Biochemist: This site is mostly helix surface, crowded with acids and bases and with only small patches of methyl groups between them. A binder has to answer those charges and still find something to pack against. The target is the SCP2 domain-containing protein from Patulibacter, and the binder is an antibody Fv. No laboratory measurements stand behind what follows: structures and binding effects alike are computed.

Target: MPEPFRSPEELREVIDRLLAAMLRDELLIPRFAHYRVSHELRVTDTDQVLQARSLPPGSAVSGEWHWPETREQRWPVAVRFAMSADVMNRYLHGREPLVLAVARRRIRVSGDVKAALGIIPLRERTTELYEQLVATDYPHLAL

Starting binder, heavy-chain then light-chain: VH: QVQLVQSGPEVKKPGTSMKISCKASGFTFTNLLMQWVRQARGQRLEWIGWIVIGKGFTNYAQKFQERVTITRDMSTSTAYMELSSLRSEDTAVYYCAAKDTLIGYSPYWGQGTLVTVSS VL: DIQMTQSPSSLSASVGDRVTITCRASQSISSYLNWYQQKPGRAPKLLIYAASSLESGVPSRFSGSGSGTDFTLTISSLQPEDFATYYCQQTFDQLYTFGQGTKLEIK

A model of the two together, with the target as the first chain:
Amino acid sequence: MPEPFRSPEELREVIDRLLAAMLRDELLIPRFAHYRVSHELRVTDTDQVLQARSLPPGSAVSGEWHWPETREQRWPVAVRFAMSADVMNRYLHGREPLVLAVARRRIRVSGDVKAALGIIPLRERTTELYEQLVATDYPHLAL
Amino acid sequence: QVQLVQSGPEVKKPGTSMKISCKASGFTFTNLLMQWVRQARGQRLEWIGWIVIGKGFTNYAQKFQERVTITRDMSTSTAYMELSSLRSEDTAVYYCAAKDTLIGYSPYWGQGTLVTVSS
Amino acid sequence: DIQMTQSPSSLSASVGDRVTITCRASQSISSYLNWYQQKPGRAPKLLIYAASSLESGVPSRFSGSGSGTDFTLTISSLQPEDFATYYCQQTFDQLYTFGQGTKLEIK
């Protein structure tokens, strides 16, 4: 059980809804284009793997994501993150500072550390969208 | 007994603003997600926006983004929807609808408020 | 915005008929789809939430199915009180949208 999420399926659903909102968000769309996101996140509780990336300038959408189940389905990424479901919830609420979480080994980061800086311009607006989603449909994820 | 009671009908001139109230009773007001929906005569339902009462988060349909403001007053358990720069095509019945986000989905609807915009 | 398209726009049916109304989303909305019934001069009434969950007090002749992009509302045996307009609504994203409605007329 990936607490505080009720199931691996709910975790995926919440993240799918968040990413869909981010890719339509007027503040985030130009930041995806500018910062060239290329990330992987492993949820250590469930071994679910999320990959997200910016699409080339001029594309109909600014980015895409998927949940590969096999190594062959994975695409190349610049940076990888690993964290528990609980740490992910705290991070999305803006309650898990990245530098401290890495120092305390709550979040593991590997690959191109400079590429991880591309998350910083996205963070504040992502937290706002996440907290709205939690407030409307997932009150059990609130902090 | 839960209830949403909206303010009465309004007749407005083009270019002015209108503001409708929606008073909630029998609810835990801070738990509500409240949406606003309108319907012109013989037309489809049209979503305007919502407010999460507790945190004050709002979202508006793009069509209304520049003209609509949704607010709430915690002390009176009342939400408000204001639409500015009125046009004749804004003539419609306006509804509020609320659900309790902790208990689950059972949206209750207000009685509707007719707003007539006549030149 | 996520666009919701209902079919048909209107239909006529007799009491006792099985009626099917469909709703298609422009992108996947998982199961975040509500069905409403609206009678003339009245506020909409929720029938189905989460694509297939029947709201309390709604007759069991109403059912909903589907996920992703294609959704169906079924009335298994039409009753005289079912004359109404039916709307779907997605709540998947933070900008909700309604379908255009399906007017059900009883012959």

Residues are counted straight along each chain as shown, not by an antibody scheme. What does the starting design touch?

Structural biologist: In the model, the heavy-chain covers target residues Glu131 to Pro139, mostly through packing, with a salt bridge to Asp137. The light-chain sits over target Glu13, Arg17 and Arg24, mostly through polar contacts.

Biochemist: Take the third light-chain loop first. Could light-chain Thr91 to Ile with Asp93 to Asn boost the avidity of the binder for the target? Thr91 makes a backbone hydrogen bond to target Arg17, and Asp93 a salt bridge with target Arg24.

Structural biologist: No, the pair is predicted to reduce binding, and by a lot. The model no longer places the variant with confidence. Asn has no charge to pair with Arg24, which may contribute, but the two substitutions came together and can't be separated.

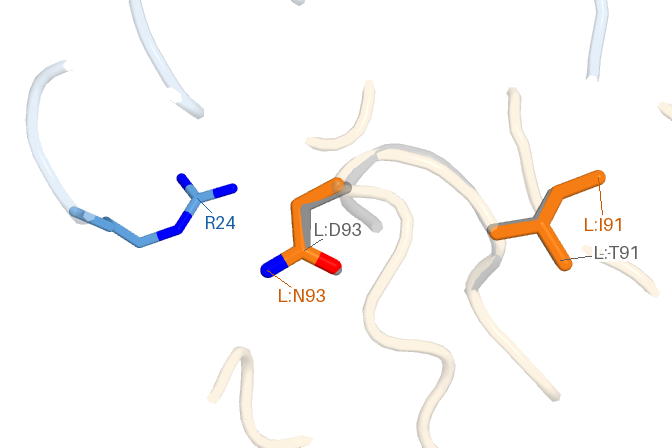
Light-chain Thr91 to Ile and Asp93 to Asn near target Arg24, with the variant laid onto the earlier design's pose; old side chains are gray, new ones orange and target residues blue. In every panel, a dashed line is a polar contact in that particular model; only those that persist from model to model count as bonds in the text.

Biochemist: Now the first heavy-chain loop. Estimate whether heavy-chain Leu33 to Ile improves, impairs, or maintains binding. Leu33 packs against target Thr136.

Structural biologist: Likely impairs, severely, so the starting design remains the running best. No dependable placement survives. Ile is as greasy as Leu and the same size, differing only in where it branches, so the contacts don't explain so large a drop.

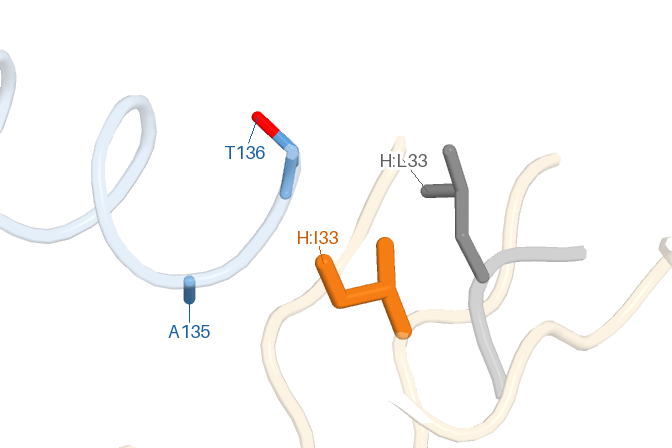
Heavy-chain Leu33 to Ile, with target Ala135 and Thr136.

Biochemist: In the first light-chain loop, Tyr32 packs on target Glu13 and Arg17 and hydrogen-bonds to both and to Tyr138. Give a verdict on light-chain Tyr32 to Asp: tighter, looser, or same binding?

Structural biologist: Looser, and far looser, by prediction. The variant has no reliable pose. A likely reason is that Asp gives up the aromatic ring and sets a negative charge near target Glu13.

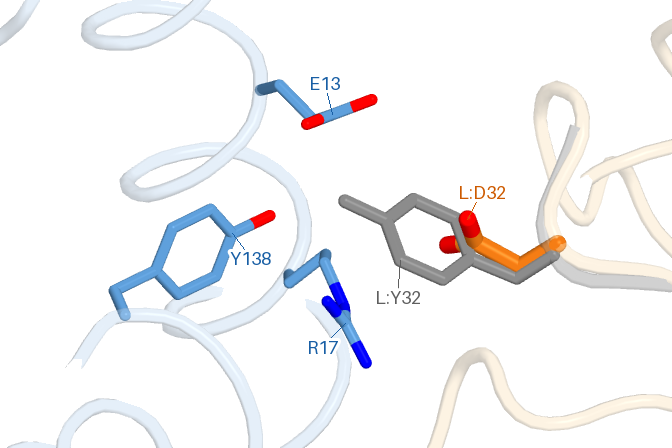
Light-chain Tyr32 to Asp beside target Glu13, Arg17 and Tyr138, with the variant laid onto the earlier design's pose.

Biochemist: Heavy-chain Thr101, in the third loop, packs on target Thr136. For heavy-chain Thr101 to Ala, does the substitution help or hurt?

Structural biologist: It is predicted to hurt, plainly, though less drastically than the rounds before it. The binder settles in a different pose, where Ala101 only grazes target Ile29. The smaller side chain probably offers too little to hold the original packing.

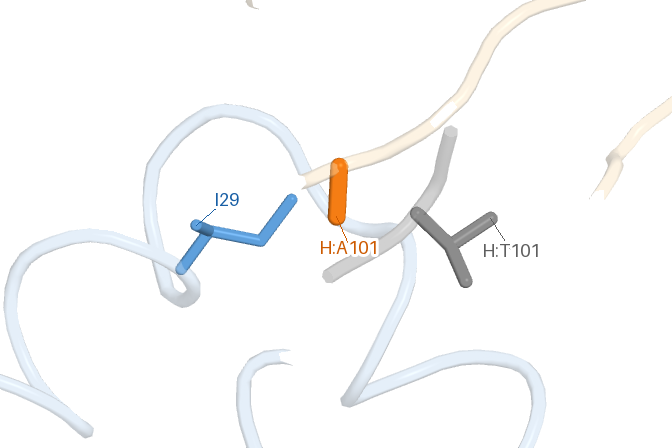
Heavy-chain Thr101 to Ala near target Ile29, with the old binder laid onto the new pose.

Biochemist: Next, a pair across both chains: heavy-chain Phe57 to His and light-chain Tyr32 to Ile. Phe57, in the second heavy-chain loop, packs on target Glu131, Gln132 and Ala135; Tyr32 has the contacts we covered. Does the variant hold on to the target more tightly?

Structural biologist: Seemingly not; its grip is predicted to loosen greatly, and the modelled complex loses its definition. Ile cannot form the hydrogen bonds Tyr32 made, which may be part of it, but this round can't divide the blame.

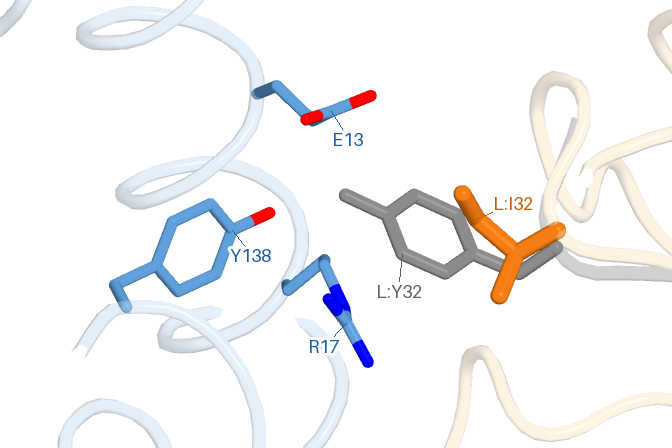
Light-chain Tyr32 to Ile beside target Glu13, Arg17 and Tyr138, with the variant laid onto the earlier design's pose.

Biochemist: Suppose heavy-chain Trp50 to Leu were introduced into the binder. Trp50 lies in the second loop, packed on target Gln132 and Thr136. What would happen to its binding?

Structural biologist: It would probably weaken a great deal, leaving the running best unchanged. The model can't settle on a position for the variant. Leu is smaller and lacks the broad aromatic surface, so lost packing is the likely cause.

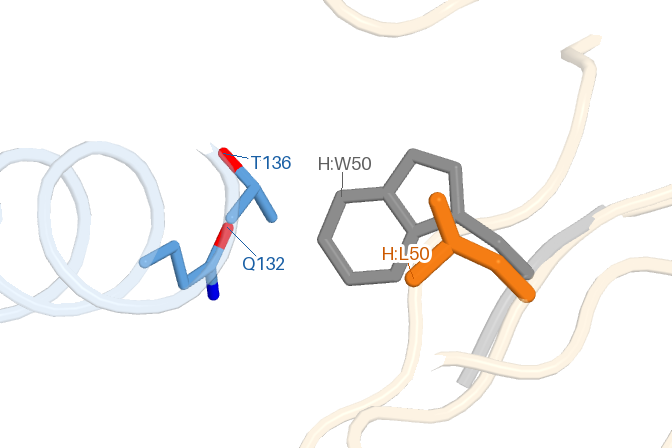
Heavy-chain Trp50 to Leu near target Gln132 and Thr136, with the variant laid onto the earlier design's pose.

Biochemist: Could heavy-chain Tyr105 to Ala with light-chain Ser30 to Arg boost the avidity of the binder for the target? Tyr105 has no steady target contact, while Ser30, in the first light-chain loop, hydrogen-bonds to target Glu13.

Structural biologist: No, binding is predicted to drop, again by a wide margin, and the pose becomes untrustworthy. An Arg near acidic Glu13 sounds favorable on charge alone, so the contacts don't explain the loss, and the two substitutions can't be told apart.

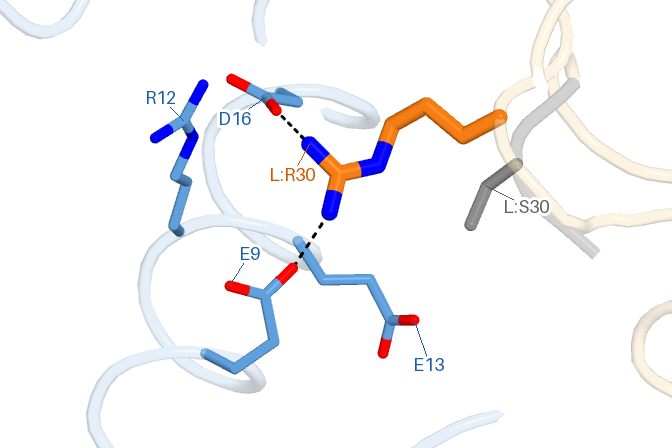
Light-chain Ser30 to Arg, with target Glu9, Arg12, Glu13 and Asp16.

Biochemist: Back to the third light-chain loop. Estimate whether light-chain Phe92 to Gln with Gln94 to Trp improves, impairs, or maintains binding. Phe92 packs on target Arg17 and also bonds to it through its backbone; the Gln94 side chain hydrogen-bonds to the backbone of target Leu129.

Structural biologist: Likely impairs, heavily, with no pose to rely on. One substitution removes an aromatic ring and the other adds a bulky one. Either could be to blame, and this round alone doesn't say which.

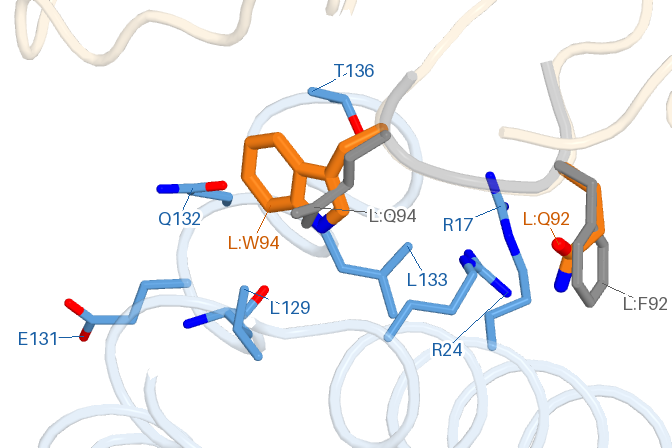
Light-chain Phe92 to Gln and Gln94 to Trp among target Arg17, Arg24, Leu129, Glu131, Gln132, Leu133 and Thr136, with the variant laid onto the earlier design's pose.

Biochemist: Heavy-chain Lys99, in the third loop, forms a salt bridge with target Asp137, and light-chain Ser30 still bonds to Glu13. Give a verdict on heavy-chain Lys99 to Arg with light-chain Ser30 to Tyr: tighter, looser, or same binding?

Structural biologist: Tighter, by prediction, and a plain gain. Both substitutions carry forward in a new running best. Arg99 keeps the salt bridge and its side chain adds a hydrogen bond to the backbone of target Thr136. Tyr30 packs on target Glu13 and Asp16 and hydrogen-bonds to Asp16. The larger side chains probably reach more of the target, though the credit can't be split.

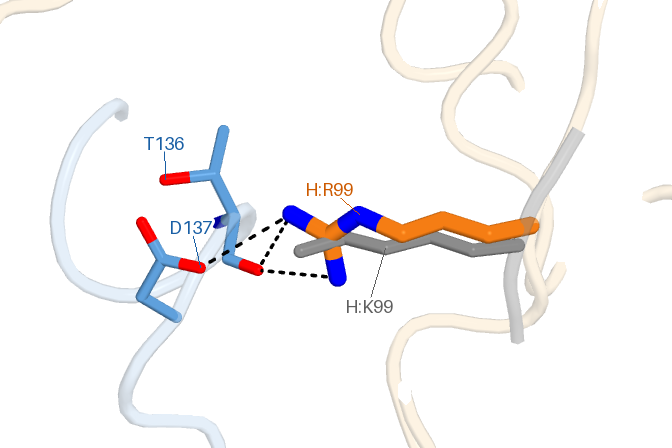
Heavy-chain Lys99 to Arg beside target Thr136 and Asp137.

Biochemist: On that new background, does light-chain Tyr32 to Arg help or hurt? Tyr32 still packs on target Glu13 and Arg17 and hydrogen-bonds to them and to Tyr138.

Structural biologist: It is predicted to help, plainly, and it becomes the running best. Arg32 forms salt bridges with target Glu13 and Asp137, keeps a hydrogen bond to Tyr138, and packs on Arg17 and Asp137. Light-chain Phe92 also gains packing on target Asp16. The positive charge between two acids probably outweighs its closeness to Arg17, which carries the same charge.

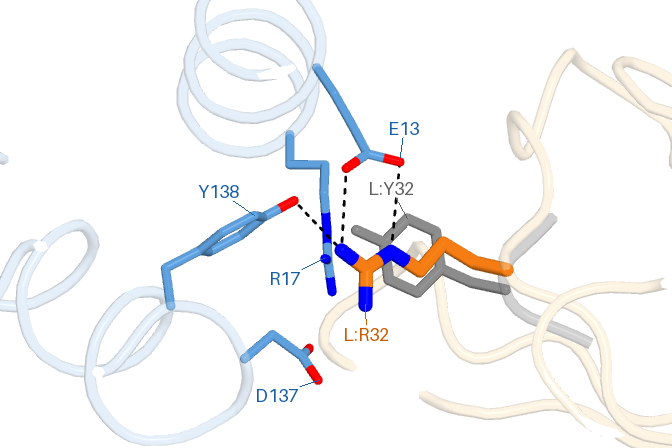
Light-chain Tyr32 to Arg, with target Glu13, Arg17, Asp137 and Tyr138.

Biochemist: Now light-chain Tyr30 to Glu with Gln94 to Tyr. Tyr30 packs on target Glu13 and Asp16 and hydrogen-bonds to Asp16; Gln94 now has only slight contact with the target. Does the variant hold on to the target more tightly?

Structural biologist: Seemingly not; its grip is predicted to loosen severely, and the placement falls apart. Glu30 would bring a negative charge toward two acids, a plausible cause, though the change at Gln94 may share in it.

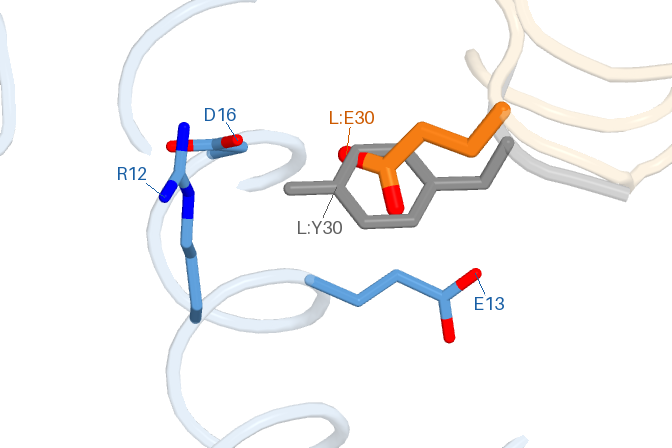
Light-chain Tyr30 to Glu near target Arg12, Glu13 and Asp16, with the variant laid onto the earlier design's pose.

Biochemist: Suppose light-chain Phe92 to Gln were introduced into the binder by itself. Phe92 now packs on target Asp16 and Arg17, besides its backbone bond to Arg17. What would happen to its binding?

Structural biologist: It would probably weaken greatly. Gln92 keeps the backbone hydrogen bond but loses the packing. Light-chain Gln94 picks up contacts with target Leu133 and Thr136, and heavy-chain Val52 with Ala135, while heavy-chain Asn59 and Thr101 and light-chain Tyr30 each lose one. The missing aromatic ring is the likely root, since the backbone bond alone doesn't rescue the variant.

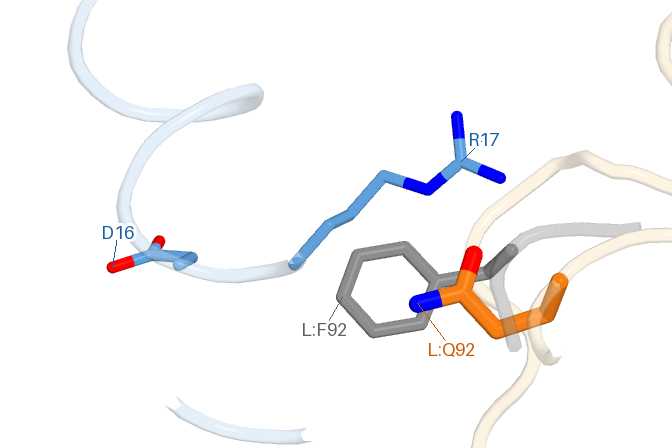
Light-chain Phe92 to Gln beside target Asp16 and Arg17.

Biochemist: Could light-chain Arg32 to His boost the avidity of the binder for the target? Arg32 holds the salt bridges to target Glu13 and Asp137.

Structural biologist: No, binding likely stays level, so Arg32 is kept. His32 packs on target Glu13 and Arg17 and hydrogen-bonds to both, but it gives up Asp137 and Tyr138, and Phe92 loses its packing on Asp16. His is aromatic and polar, which may make up for the lost salt bridges.

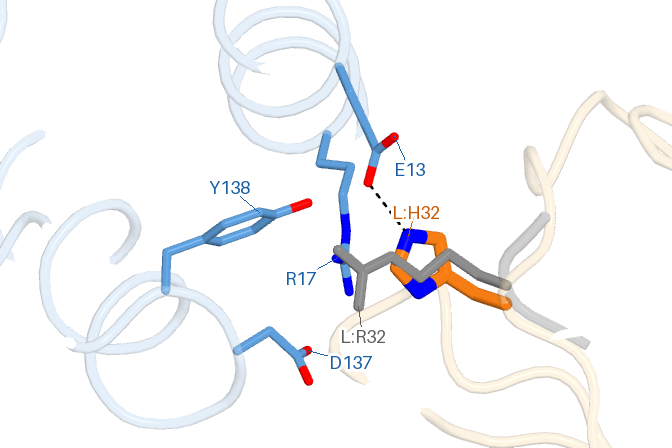
Light-chain Arg32 to His, with target Glu13, Arg17, Asp137 and Tyr138.

Biochemist: Estimate whether heavy-chain Phe57 to Arg improves, impairs, or maintains binding. Phe57 packs on target Glu131, Gln132 and Ala135.

Structural biologist: Likely impairs, by a large margin, even though Arg57 forms a salt bridge with target Glu131 and its side chain hydrogen-bonds to the backbone of Glu128. Phe57's packing is gone, as are heavy-chain Asn59's bond to Gln132 and Thr101's packing on Thr136. The new charge pair apparently doesn't repay the lost aromatic packing.

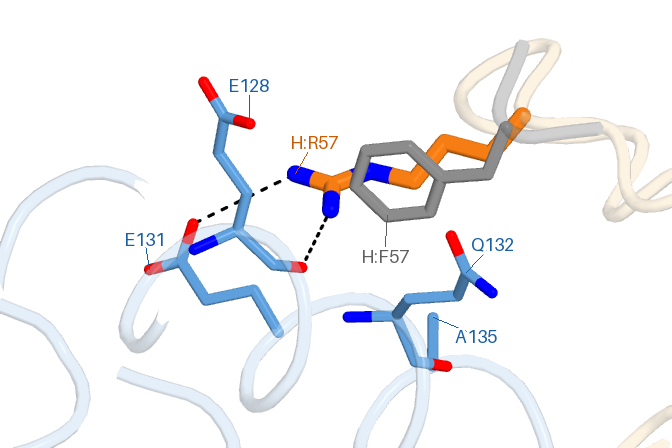
Heavy-chain Phe57 to Arg near target Glu128, Glu131, Gln132 and Ala135.

Biochemist: Give a verdict on light-chain Tyr30 to Phe with Asp93 to Glu: tighter, looser, or same binding? Tyr30 contacts target Glu13 and Asp16, and Asp93 pairs with Arg24.

Structural biologist: Looser, and much so, by prediction. Glu93 keeps the salt bridge with Arg24 and packs on it. Phe30 still packs on Asp16 but loses Glu13 and, having no hydroxyl, the hydrogen bond. That loss may matter, but Glu93's extra length could too.

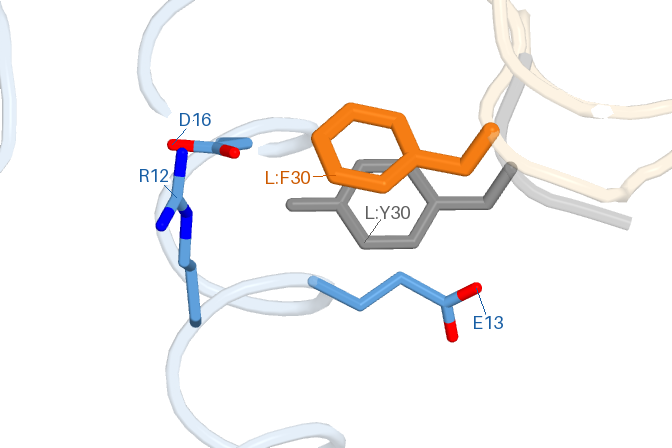
Light-chain Tyr30 to Phe beside target Arg12, Glu13 and Asp16.

Biochemist: For heavy-chain Leu33 to Phe with light-chain Phe92 to Tyr, does the pair help or hurt? Leu33 packs on target Thr136, and Phe92 on Asp16 and Arg17.

Structural biologist: It is predicted to hurt, badly. Phe33 still packs on Thr136, and Tyr92 keeps both contacts with Arg17 but not Asp16. Heavy-chain Val52 and Lys55 gain contacts, while Thr101 loses its packing on Thr136. Those modest shifts don't explain so large a drop.

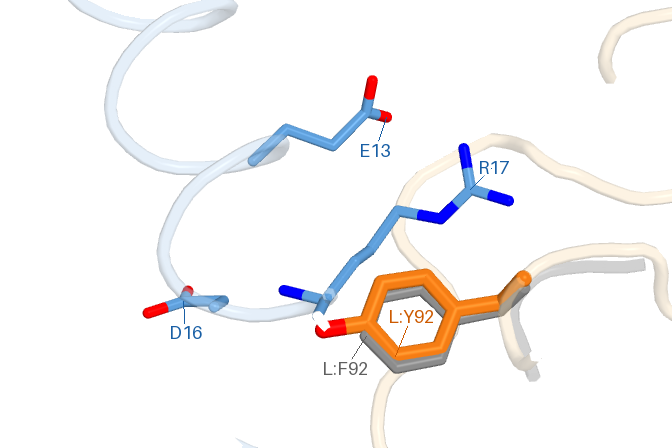
Light-chain Phe92 to Tyr, with target Glu13, Asp16 and Arg17.

Biochemist: Consider heavy-chain Phe57 to Tyr with Arg99 to Phe. Phe57 packs on target Glu131, Gln132 and Ala135; Arg99 holds Asp137 and the backbone of Thr136. Does the variant hold on to the target more tightly?

Structural biologist: Seemingly not; its grip is predicted to loosen drastically, with no credible pose left. Phe99 has no charge for Asp137, a likely contributor, though Tyr57 can't be cleared.

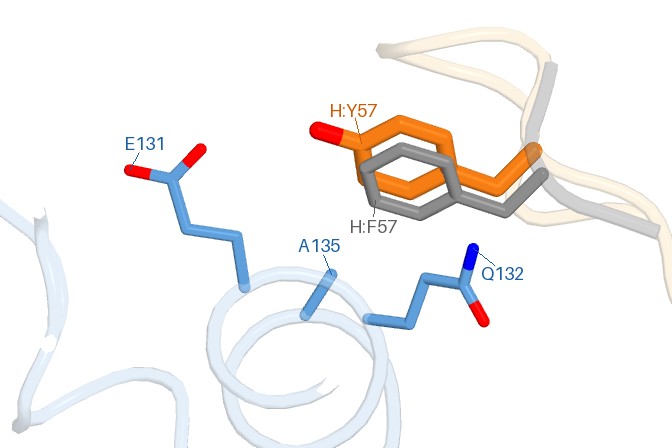
Heavy-chain Phe57 to Tyr near target Glu131, Gln132 and Ala135.

Biochemist: So which design stands as the overall best?

Structural biologist: The one carrying heavy-chain Lys99 to Arg, light-chain Ser30 to Tyr and light-chain Tyr32 to Arg. It is predicted to bind far better than the start, with moderate confidence in its interface.

Final binder, heavy-chain then light-chain: VH: QVQLVQSGPEVKKPGTSMKISCKASGFTFTNLLMQWVRQARGQRLEWIGWIVIGKGFTNYAQKFQERVTITRDMSTSTAYMELSSLRSEDTAVYYCAARDTLIGYSPYWGQGTLVTVSS VL: DIQMTQSPSSLSASVGDRVTITCRASQSIYSRLNWYQQKPGRAPKLLIYAASSLESGVPSRFSGSGSGTDFTLTISSLQPEDFATYYCQQTFDQLYTFGQGTKLEIK

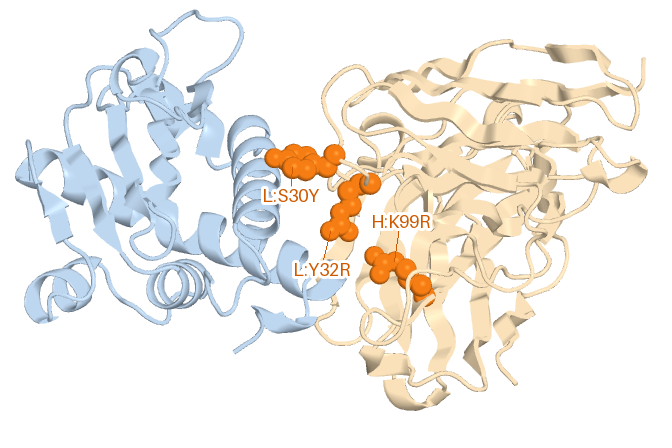
The whole final complex, with the target pale blue, the binder pale orange, and the side chains that differ from the start shown as orange spheres.

Biochemist: What does this target want from a binder?

Structural biologist: On the heavy-chain, the predictions favor packing over the stretch from target Glu131 to Thr136. Keep Trp50, Leu33 and Thr101: Leu, Ile and Ala respectively each lost ground alone. Keep Phe57 too; Arg failed there alone, and His and Tyr failed in pairs. Position 99 seems to want a basic side chain facing Asp137, with Arg favored over Lys only as part of a pair.

On the light-chain, Phe92 should stay aromatic, but Tyr is no proven substitute. Position 32 favors Arg, with His about equal, and Asp is the one to avoid. Tyr30 looks best near Glu13 and Asp16, though every test there was paired; Glu looks risky. Asp93 suits Arg24, and both Asn and Glu sat in losing pairs. Bulky aromatics at Gln94 also appeared only in losing pairs.

Biochemist: And the general caution?

Structural biologist: A new salt bridge doesn't guarantee a predicted gain, as Arg57 shows. The predictions favor placing positive charge where the target's acids cluster while leaving the packing residues intact.